Biochemist: The target is an integrase, possibly just one domain of it, and the site combines a helical surface with neighbouring loops. The binder is a 126-residue nanobody, numbered sequentially rather than by an antibody scheme.

Target sequence: MLDDASNTPPQYVIELRAWISDWYDHAFKVGYVYPPFALDAAIADRLEGYFQAGLTPAEGAIAFFGLVH

Starting nanobody: EVQLVESGGGLVQAGGSLRLFCAASGFTVSSYVMAWLRQAPGKRREWVADISPKQLILRADSVKDRFTISRDNAKNTVSLQMNSLKPEDTAIYFCARSEDSSNKPGLFFEGFYAYWGQGTQVTVSS

Predicted complex (target, then binder):
């Protein structure tokens, strides 16, 4: 999915990219992450799952970080 | 004029380390998504890692824990520290910049990058 080379990215990829950017901005703003932050494939897969489930970026940040206490 | 010049490639034995450098001119590296991509003989170019202006780093799974992308804003350079090198890391490595200043990650998609360096050869012998 994310490995596909394309001159024009699919609408899905455009929306996912924007959602992840908003997720990172929110997580940074509320203090869940400190730059630099490395997002590997396993983390990206989890975030894609949240996106597909219809979570907002803020809900996705809570889901990702709120399980670690 | 936008220019990217890679350096630091060479021949190294498996298990060794190399650090690649990308010297940028004509723009400020901290304002763009900067990336390293690579192309092995007979294969299509593949994404390796990128770093956004807000320092969100994405790495290909095959290089996580071994490669580290970093940025030196004072020197206007981007670097790639490559540890525990394997023969499959043999490729021409390219530095690239996104078309526009953007905080969005490239998401493993080479078409996101508009400007490229000439490449530097990395050869890992077994």
């Amino acid at each position: 999915m994310l490995d596909d080379a394309s001159n024009t990215p699919p609408q899905y990829v455009i929306e996912l990219r924007a959602w992840i950017s908003d997720w990172y901005d929110h997580a940074f703003k509320v203090g869940y992450v400190y730059p630099p932050f490395a997002l590997d494939a396993a983390i990206a897969d989890r975030l894609e799952g949240y996106f597909q489930a219809g979570l907002t970026p803020a809900e996705g940040a809570i889901a990702f970080f709120g399980l670690v206490h | 004029e936008v220019q990217l010049v890679e350096s630091g490639g060479g021949l190294v034995q498996a298990g060794g380390s190399l650090r690649l450098f990308c010297a940028a001119s004509g723009f400020t590296v901290s304002s763009y998504v900067m990336a390293w991509l690579r192309q092995a003989p007979g294969k299509r170019r593949e994404w390796v890692a990128d770093i956004s202006p807000k320092q969100l780093i994405l790495r290909a799974d095959s290089v996580k824990d071994r490669f580290t992308i970093s940025r030196d804003n004072a020197k206007n350079t981007v670097s790639l520290q490559m540890n525990s090198l394997k023969p499959e890391d043999t490729a021409i490595y390219f530095c690239a910049r996104s078309e526009d200043s953007s905080n969005k990650p490239g998401l493993f998609f080479e078409g996101f990058y508009a400007y490229w360096g000439q490449g530097t050869q990395v050869t890992v012998s077994s």

Structural biologist: All the structures and binding outcomes here are computed, not measured. At the start, the nanobody's CDR2 loop runs along target residues Pro35 to Leu39, while CDR3 reaches the helix bearing target Arg17. Each variant is compared with its parent, the best design so far.

Biochemist: Would the L58I variant lose grip on the target?

Structural biologist: No, its grip is predicted to tighten, and it becomes the parent. Both side chains at this CDR2 position rest against target Leu39, so the contacts don't explain the gain. Isoleucine's branching near the backbone may favour an extended strand.

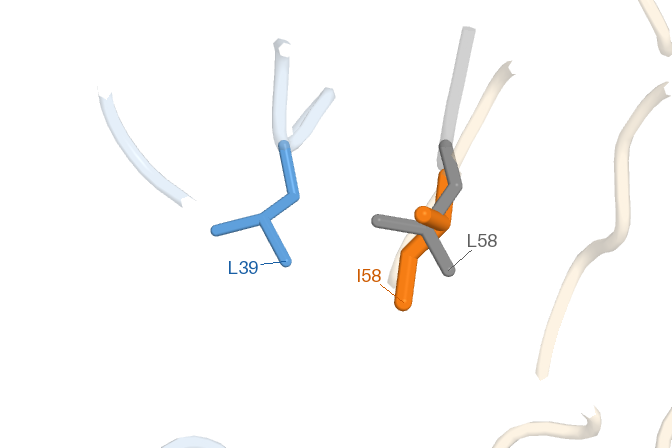
L58I beside target Leu39, with the old side chain gray, the new one orange and target residues blue. Each close-up shows one of several predicted models, with close polar atoms joined by dashes; a bond that most other predictions lack is treated as absent in the text.

Biochemist: True or false: L56F, F108Q and F112W together would boost affinity.

Structural biologist: False; predicted affinity falls steeply, and the variant has no reliable placement. In the parent, Leu56 sits against target Tyr24 and Phe37, while in CDR3 Phe112 leans on target Arg17 and Phe108 grazes it. The larger rings may crowd the interface, but no change can be singled out.

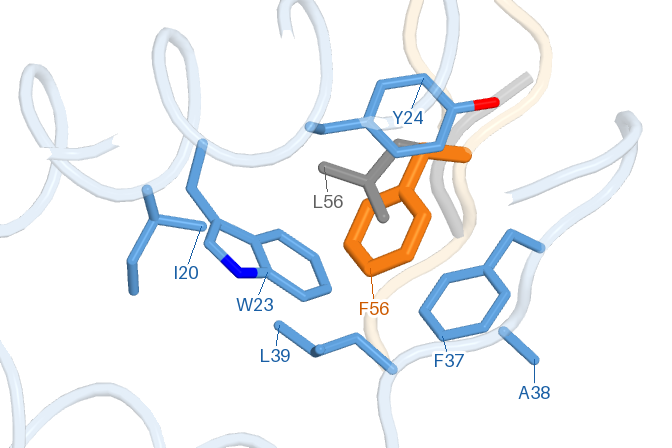
L56F laid onto the parent's pose, near target Tyr24, Phe37 and Leu39.

Biochemist: Is Q55F better, worse or a tie?

Structural biologist: Worse, by prediction. Binder Gln55 lies against target Pro35 and Pro36, with a backbone hydrogen bond to target Phe37. Aromatic rings often suit prolines, but this variant's binding geometry is uncertain, leaving the cause unclear.

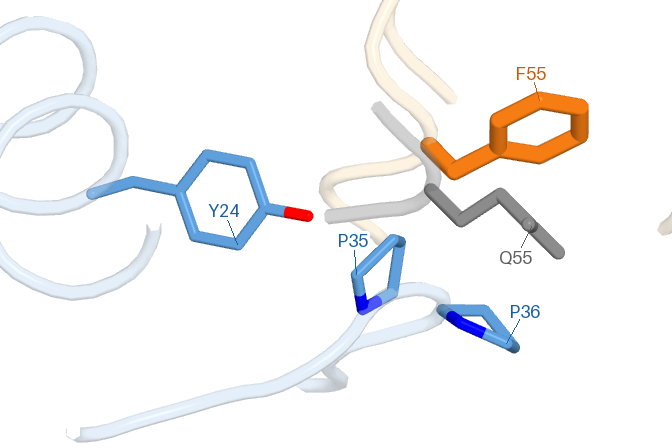
Q55F with target Tyr24, Pro35 and Pro36.

Biochemist: Would you class R59T as affinity-enhancing, affinity-reducing or neutral?

Structural biologist: Neutral in the predictions, so the parent stays. Arg59 in CDR2 only skims target Ala38 and Leu39, and threonine only skims Leu39, so there seems little to lose.

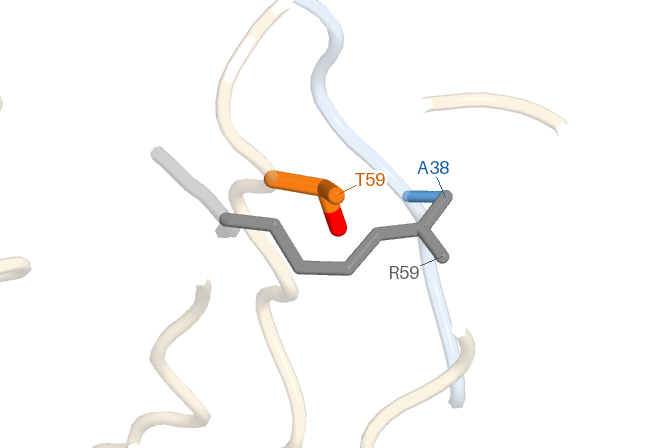
R59T near target Ala38.

Biochemist: What happens to binding with L56T, I58L and G106A?

Structural biologist: It is predicted to get much weaker, with no dependable pose. Threonine puts a smaller, more polar group where binder Leu56 meets target Tyr24 and Phe37. I58L undoes the earlier gain beside target Leu39, and Gly106 in CDR3 has no stable contact in the parent. Poorer hydrophobic packing is plausible, though the effects are mixed together.

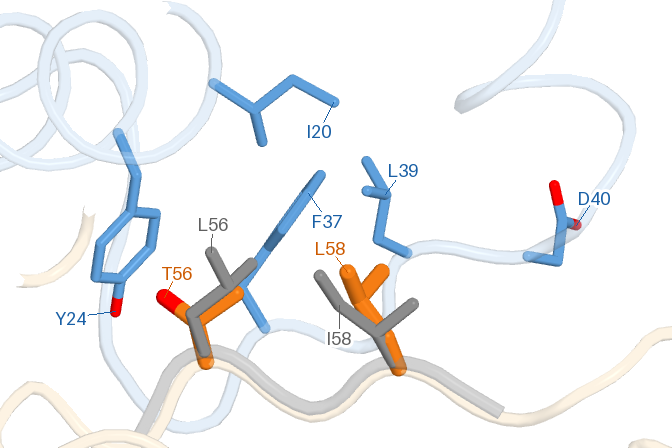
L56T and I58L laid onto the parent's pose, near target Tyr24, Phe37 and Leu39.

Biochemist: With F108P, is binding increased, decreased or unchanged?

Structural biologist: Predicted binding is greatly increased, and this becomes the parent. Where Phe108 only brushes target Arg17, Pro108 nestles against target Asp3, Asp4, Val13 and Arg17. Elsewhere, binder Asp50 gains a salt bridge to target Arg17, framework Trp47 meets target Asp3, and binder Ile58 reaches target Leu2. Proline is compact and restricts the backbone, so it may shape CDR3 while making room for the target's N-terminus.

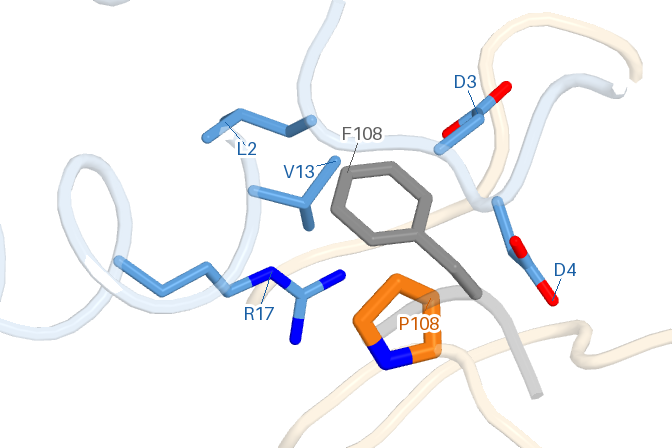
F108P with the earlier binder laid onto the new pose, among target Leu2, Asp3, Asp4, Val13 and Arg17.

Biochemist: Would a variant with K54R, Q55E and L107M lose grip?

Structural biologist: No, its modelled grip tightens, and all three changes carry forward. Binder Arg54 keeps the salt bridge to target Asp25 and the backbone hydrogen bond to target Tyr24. Binder Glu55 keeps glutamine's contacts, and Met107, like leucine, covers target Ile14 and Arg17. Binder Leu56 gains target Ser21, while binder Pro105 loses target Ala18. These small shifts don't reveal which change helps.

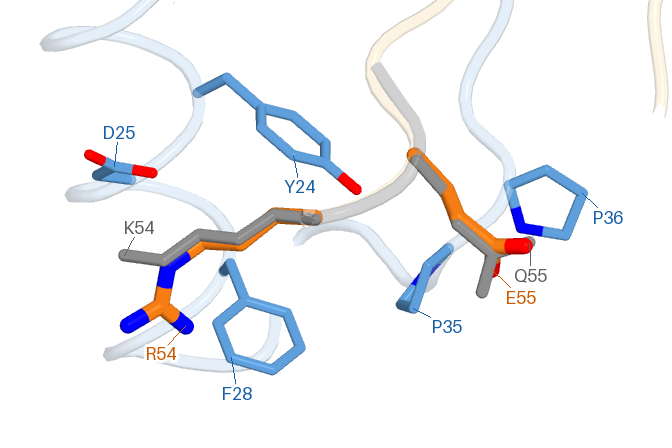
Q55E and K54R with target Tyr24, Asp25, Pro35 and Pro36.

Biochemist: True or false: combining D50P, I57N and F109L would raise affinity.

Structural biologist: False; computed affinity drops sharply, and no convincing pose emerges. Proline cannot make binder Asp50's salt bridge to target Arg17. Asparagine puts a polar group where binder Ile57 touches target Ala38, and leucine replaces a ring lying against target Asp4, Pro10, Val13 and Ile14. Any of these could contribute.

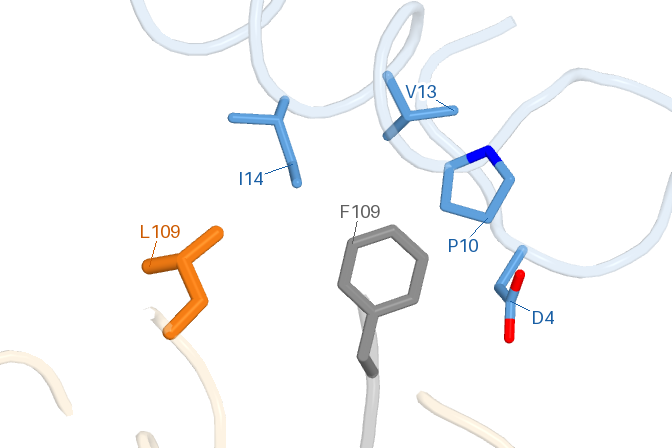
F109L laid onto the parent's pose, with target Asp4, Pro10, Val13 and Ile14.

Biochemist: How would you tag L56D: better, worse or tie?

Structural biologist: Far worse, as predicted, with no trustworthy placement. Binder Leu56 fits against target Ser21, Tyr24 and Leu39. Aspartate probably sacrifices that packing and pays to bury a charge in largely nonpolar surroundings.

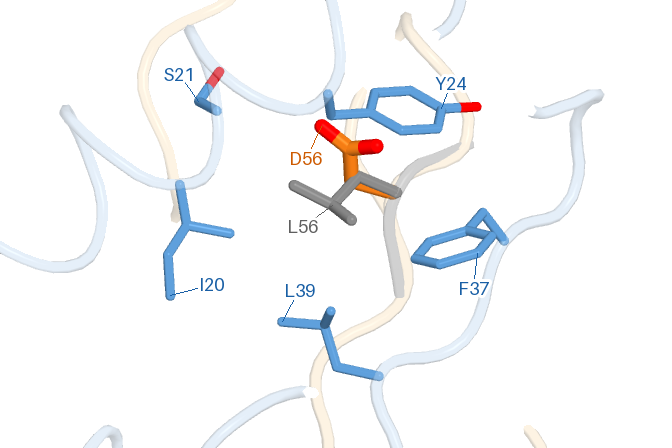
L56D laid onto the parent's pose, among target Ser21, Tyr24, Phe37 and Leu39.

Biochemist: Is F109I affinity-enhancing, affinity-reducing or neutral?

Structural biologist: Affinity-reducing, according to the prediction. Phe109 in CDR3 spans target Asp4, Pro10, Val13 and Ile14, whereas isoleucine makes no lasting contact. Being hydrophobic seems insufficient without the ring's reach and flat face.

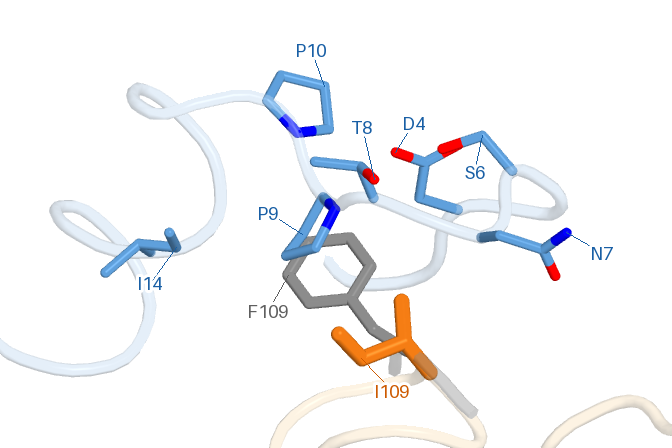
F109I near target Asp4, Pro10 and Ile14.

Biochemist: What happens if we go with E55R, I57M and G106W?

Structural biologist: Binding is expected to get far weaker. Binder Arg55 and Met57 preserve the backbone pairing, though position 55 loses target Pro35. Binder Gly106 hydrogen-bonds through its backbone to target Arg17, which tryptophan hardly reaches. That arginine also loses binder Asp50's salt bridge and Trp47's packing. Disruption there may outweigh new contacts, such as Met57 on target Pro36, but the changes aren't separated.

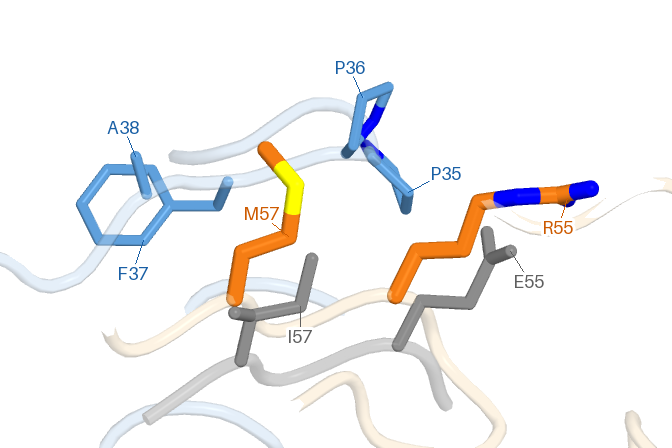
I57M and E55R along target Pro35, Pro36, Phe37 and Ala38.

Biochemist: Does D50K leave binding increased, decreased or unchanged?

Structural biologist: Greatly decreased in the prediction, with no settled pose. Asp50 in CDR2 pairs with target Arg17, so lysine probably turns an attraction into a repulsion.

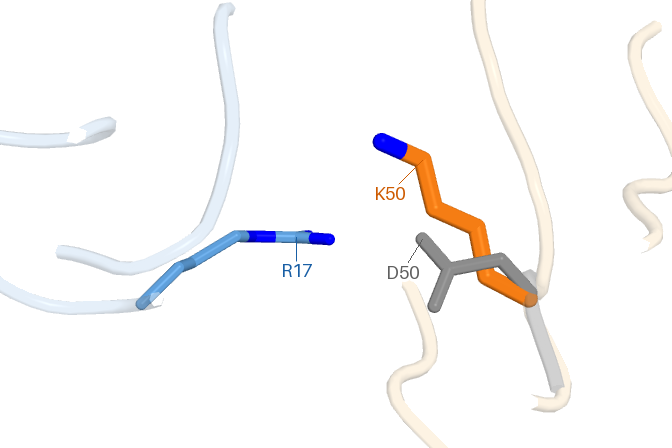
D50K laid onto the parent's pose, beside target Arg17.

Biochemist: Would R59Y, K104Y and M107L together loosen the grip?

Structural biologist: Yes, the predicted grip loosens. Lys104 in CDR3 forms salt bridges with target Asp22 and Asp25, whereas tyrosine merely grazes target Ser21. Binder position 59 stays marginal, Leu107 retains target Ile14 and Arg17, and binder Leu56 loses target Ser21. The missing charge is a likely cause, though not an isolated one.

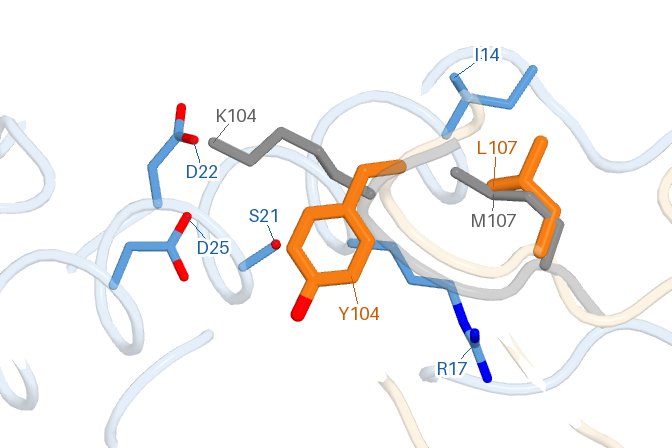
M107L and K104Y with target Ile14, Arg17, Ser21, Asp22 and Asp25.

Biochemist: True or false: F109H would boost affinity.

Structural biologist: False; modelled affinity goes down. Histidine touches target Asn7 and Pro9 and hydrogen-bonds to the Asn7 backbone, but gives up phenylalanine's contacts, including target Pro10, Val13 and Ile14. Framework Lys64 also loses target Ala41. The polar ring's new bond apparently doesn't repay the lost packing.

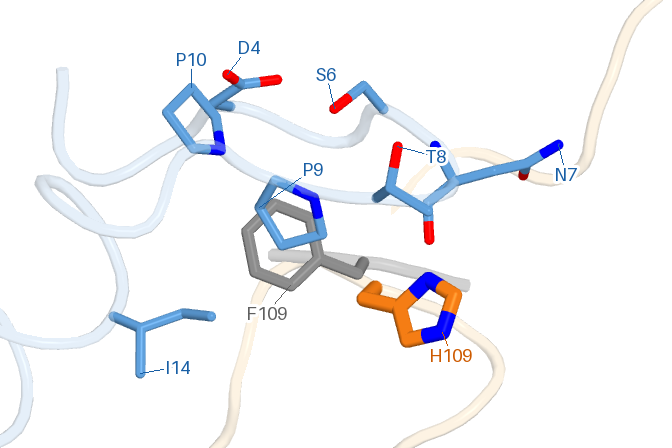
F109H near target Asn7, Pro9, Pro10 and Ile14.

Biochemist: Better, worse or tie for I57E?

Structural biologist: The prediction is worse. Glutamate keeps the backbone hydrogen bonds to target Phe37 and Leu39 and still touches target Ala38. Binder Leu56 trades target Ser21 for Phe37, and binder Pro105 gains target Ala18. The contacts offer no clear explanation; perhaps glutamate supports the strand less well, or its charge is unwelcome on this acidic target.

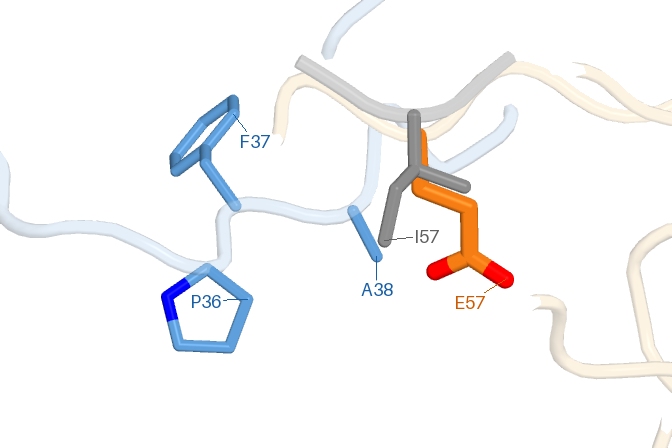
I57E beside target Pro36, Phe37 and Ala38.

Biochemist: Classify I58F with P105E and G106Q: affinity-enhancing, affinity-reducing or neutral?

Structural biologist: Strongly affinity-reducing, as computed. Binder Phe58 adds target Ile20 to isoleucine's contacts, but Glu105 touches target Ala18 in place of Arg17 and Ser21, and Gln106 loses glycine's hydrogen bond to target Arg17. Binder Met107 and Pro108 lose that arginine too. Replacing a rigid proline and a flexible glycine may reshape CDR3, although the bulkier Phe58 could also contribute.

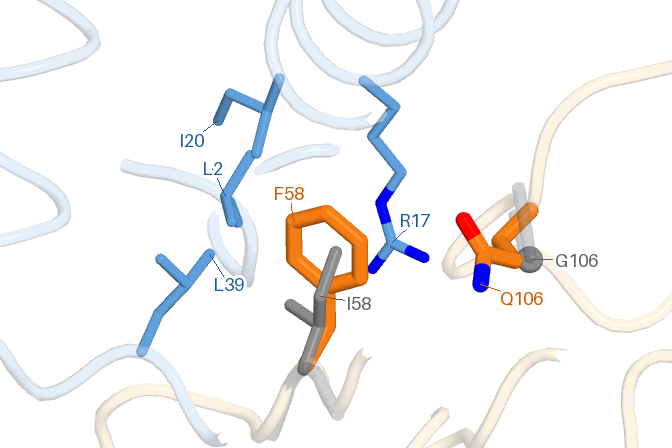
I58F and G106Q with target Leu2, Arg17, Ile20 and Leu39.

Biochemist: Which design is best overall?

Structural biologist: The one carrying K54R, Q55E, L58I, L107M and F108P. It is predicted to bind far better than the start, with a confidently modelled interface.

Final nanobody: EVQLVESGGGLVQAGGSLRLFCAASGFTVSSYVMAWLRQAPGKRREWVADISPRELIIRADSVKDRFTISRDNAKNTVSLQMNSLKPEDTAIYFCARSEDSSNKPGMPFEGFYAYWGQGTQVTVSS

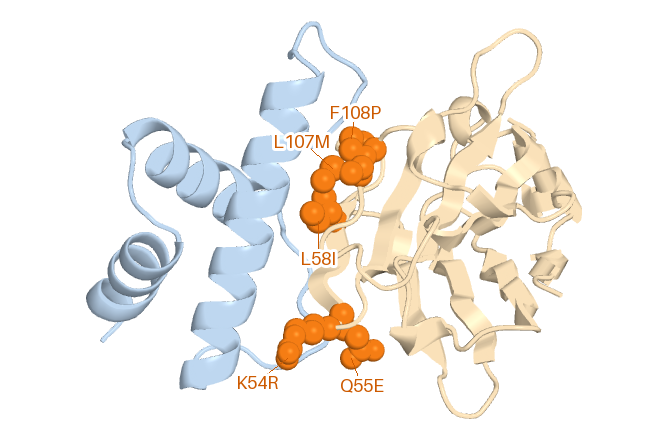
The whole final complex, with the target pale blue, the binder pale orange and side chains that differ from the start as orange spheres.

Biochemist: So what does this target want from a binder?

Structural biologist: The predictions favour surrounding target Arg17, with binder Asp50 supplying the opposite charge and Trp47 and the CDR3 stretch of Pro105, Gly106, Met107 and Pro108 closing around it. Proline at 108 gives the largest gain from a single change. Next to it, phenylalanine at 109 suits the nonpolar helical patch better than isoleucine or histidine.

In CDR2, they favour backbone pairing with target Phe37 and Leu39, with leucine at binder position 56 and isoleucines at 57 and 58. Positive side chains at binder positions 54 and 104 complement the helix's aspartates, though neither is tested alone, while position 59 tolerates threonine.

They disfavour lysine at binder position 50, acidic residues at 56 or 57, and phenylalanine at 55. Replacing binder Pro105 or Gly106 also looks risky, although that evidence comes only from combined changes.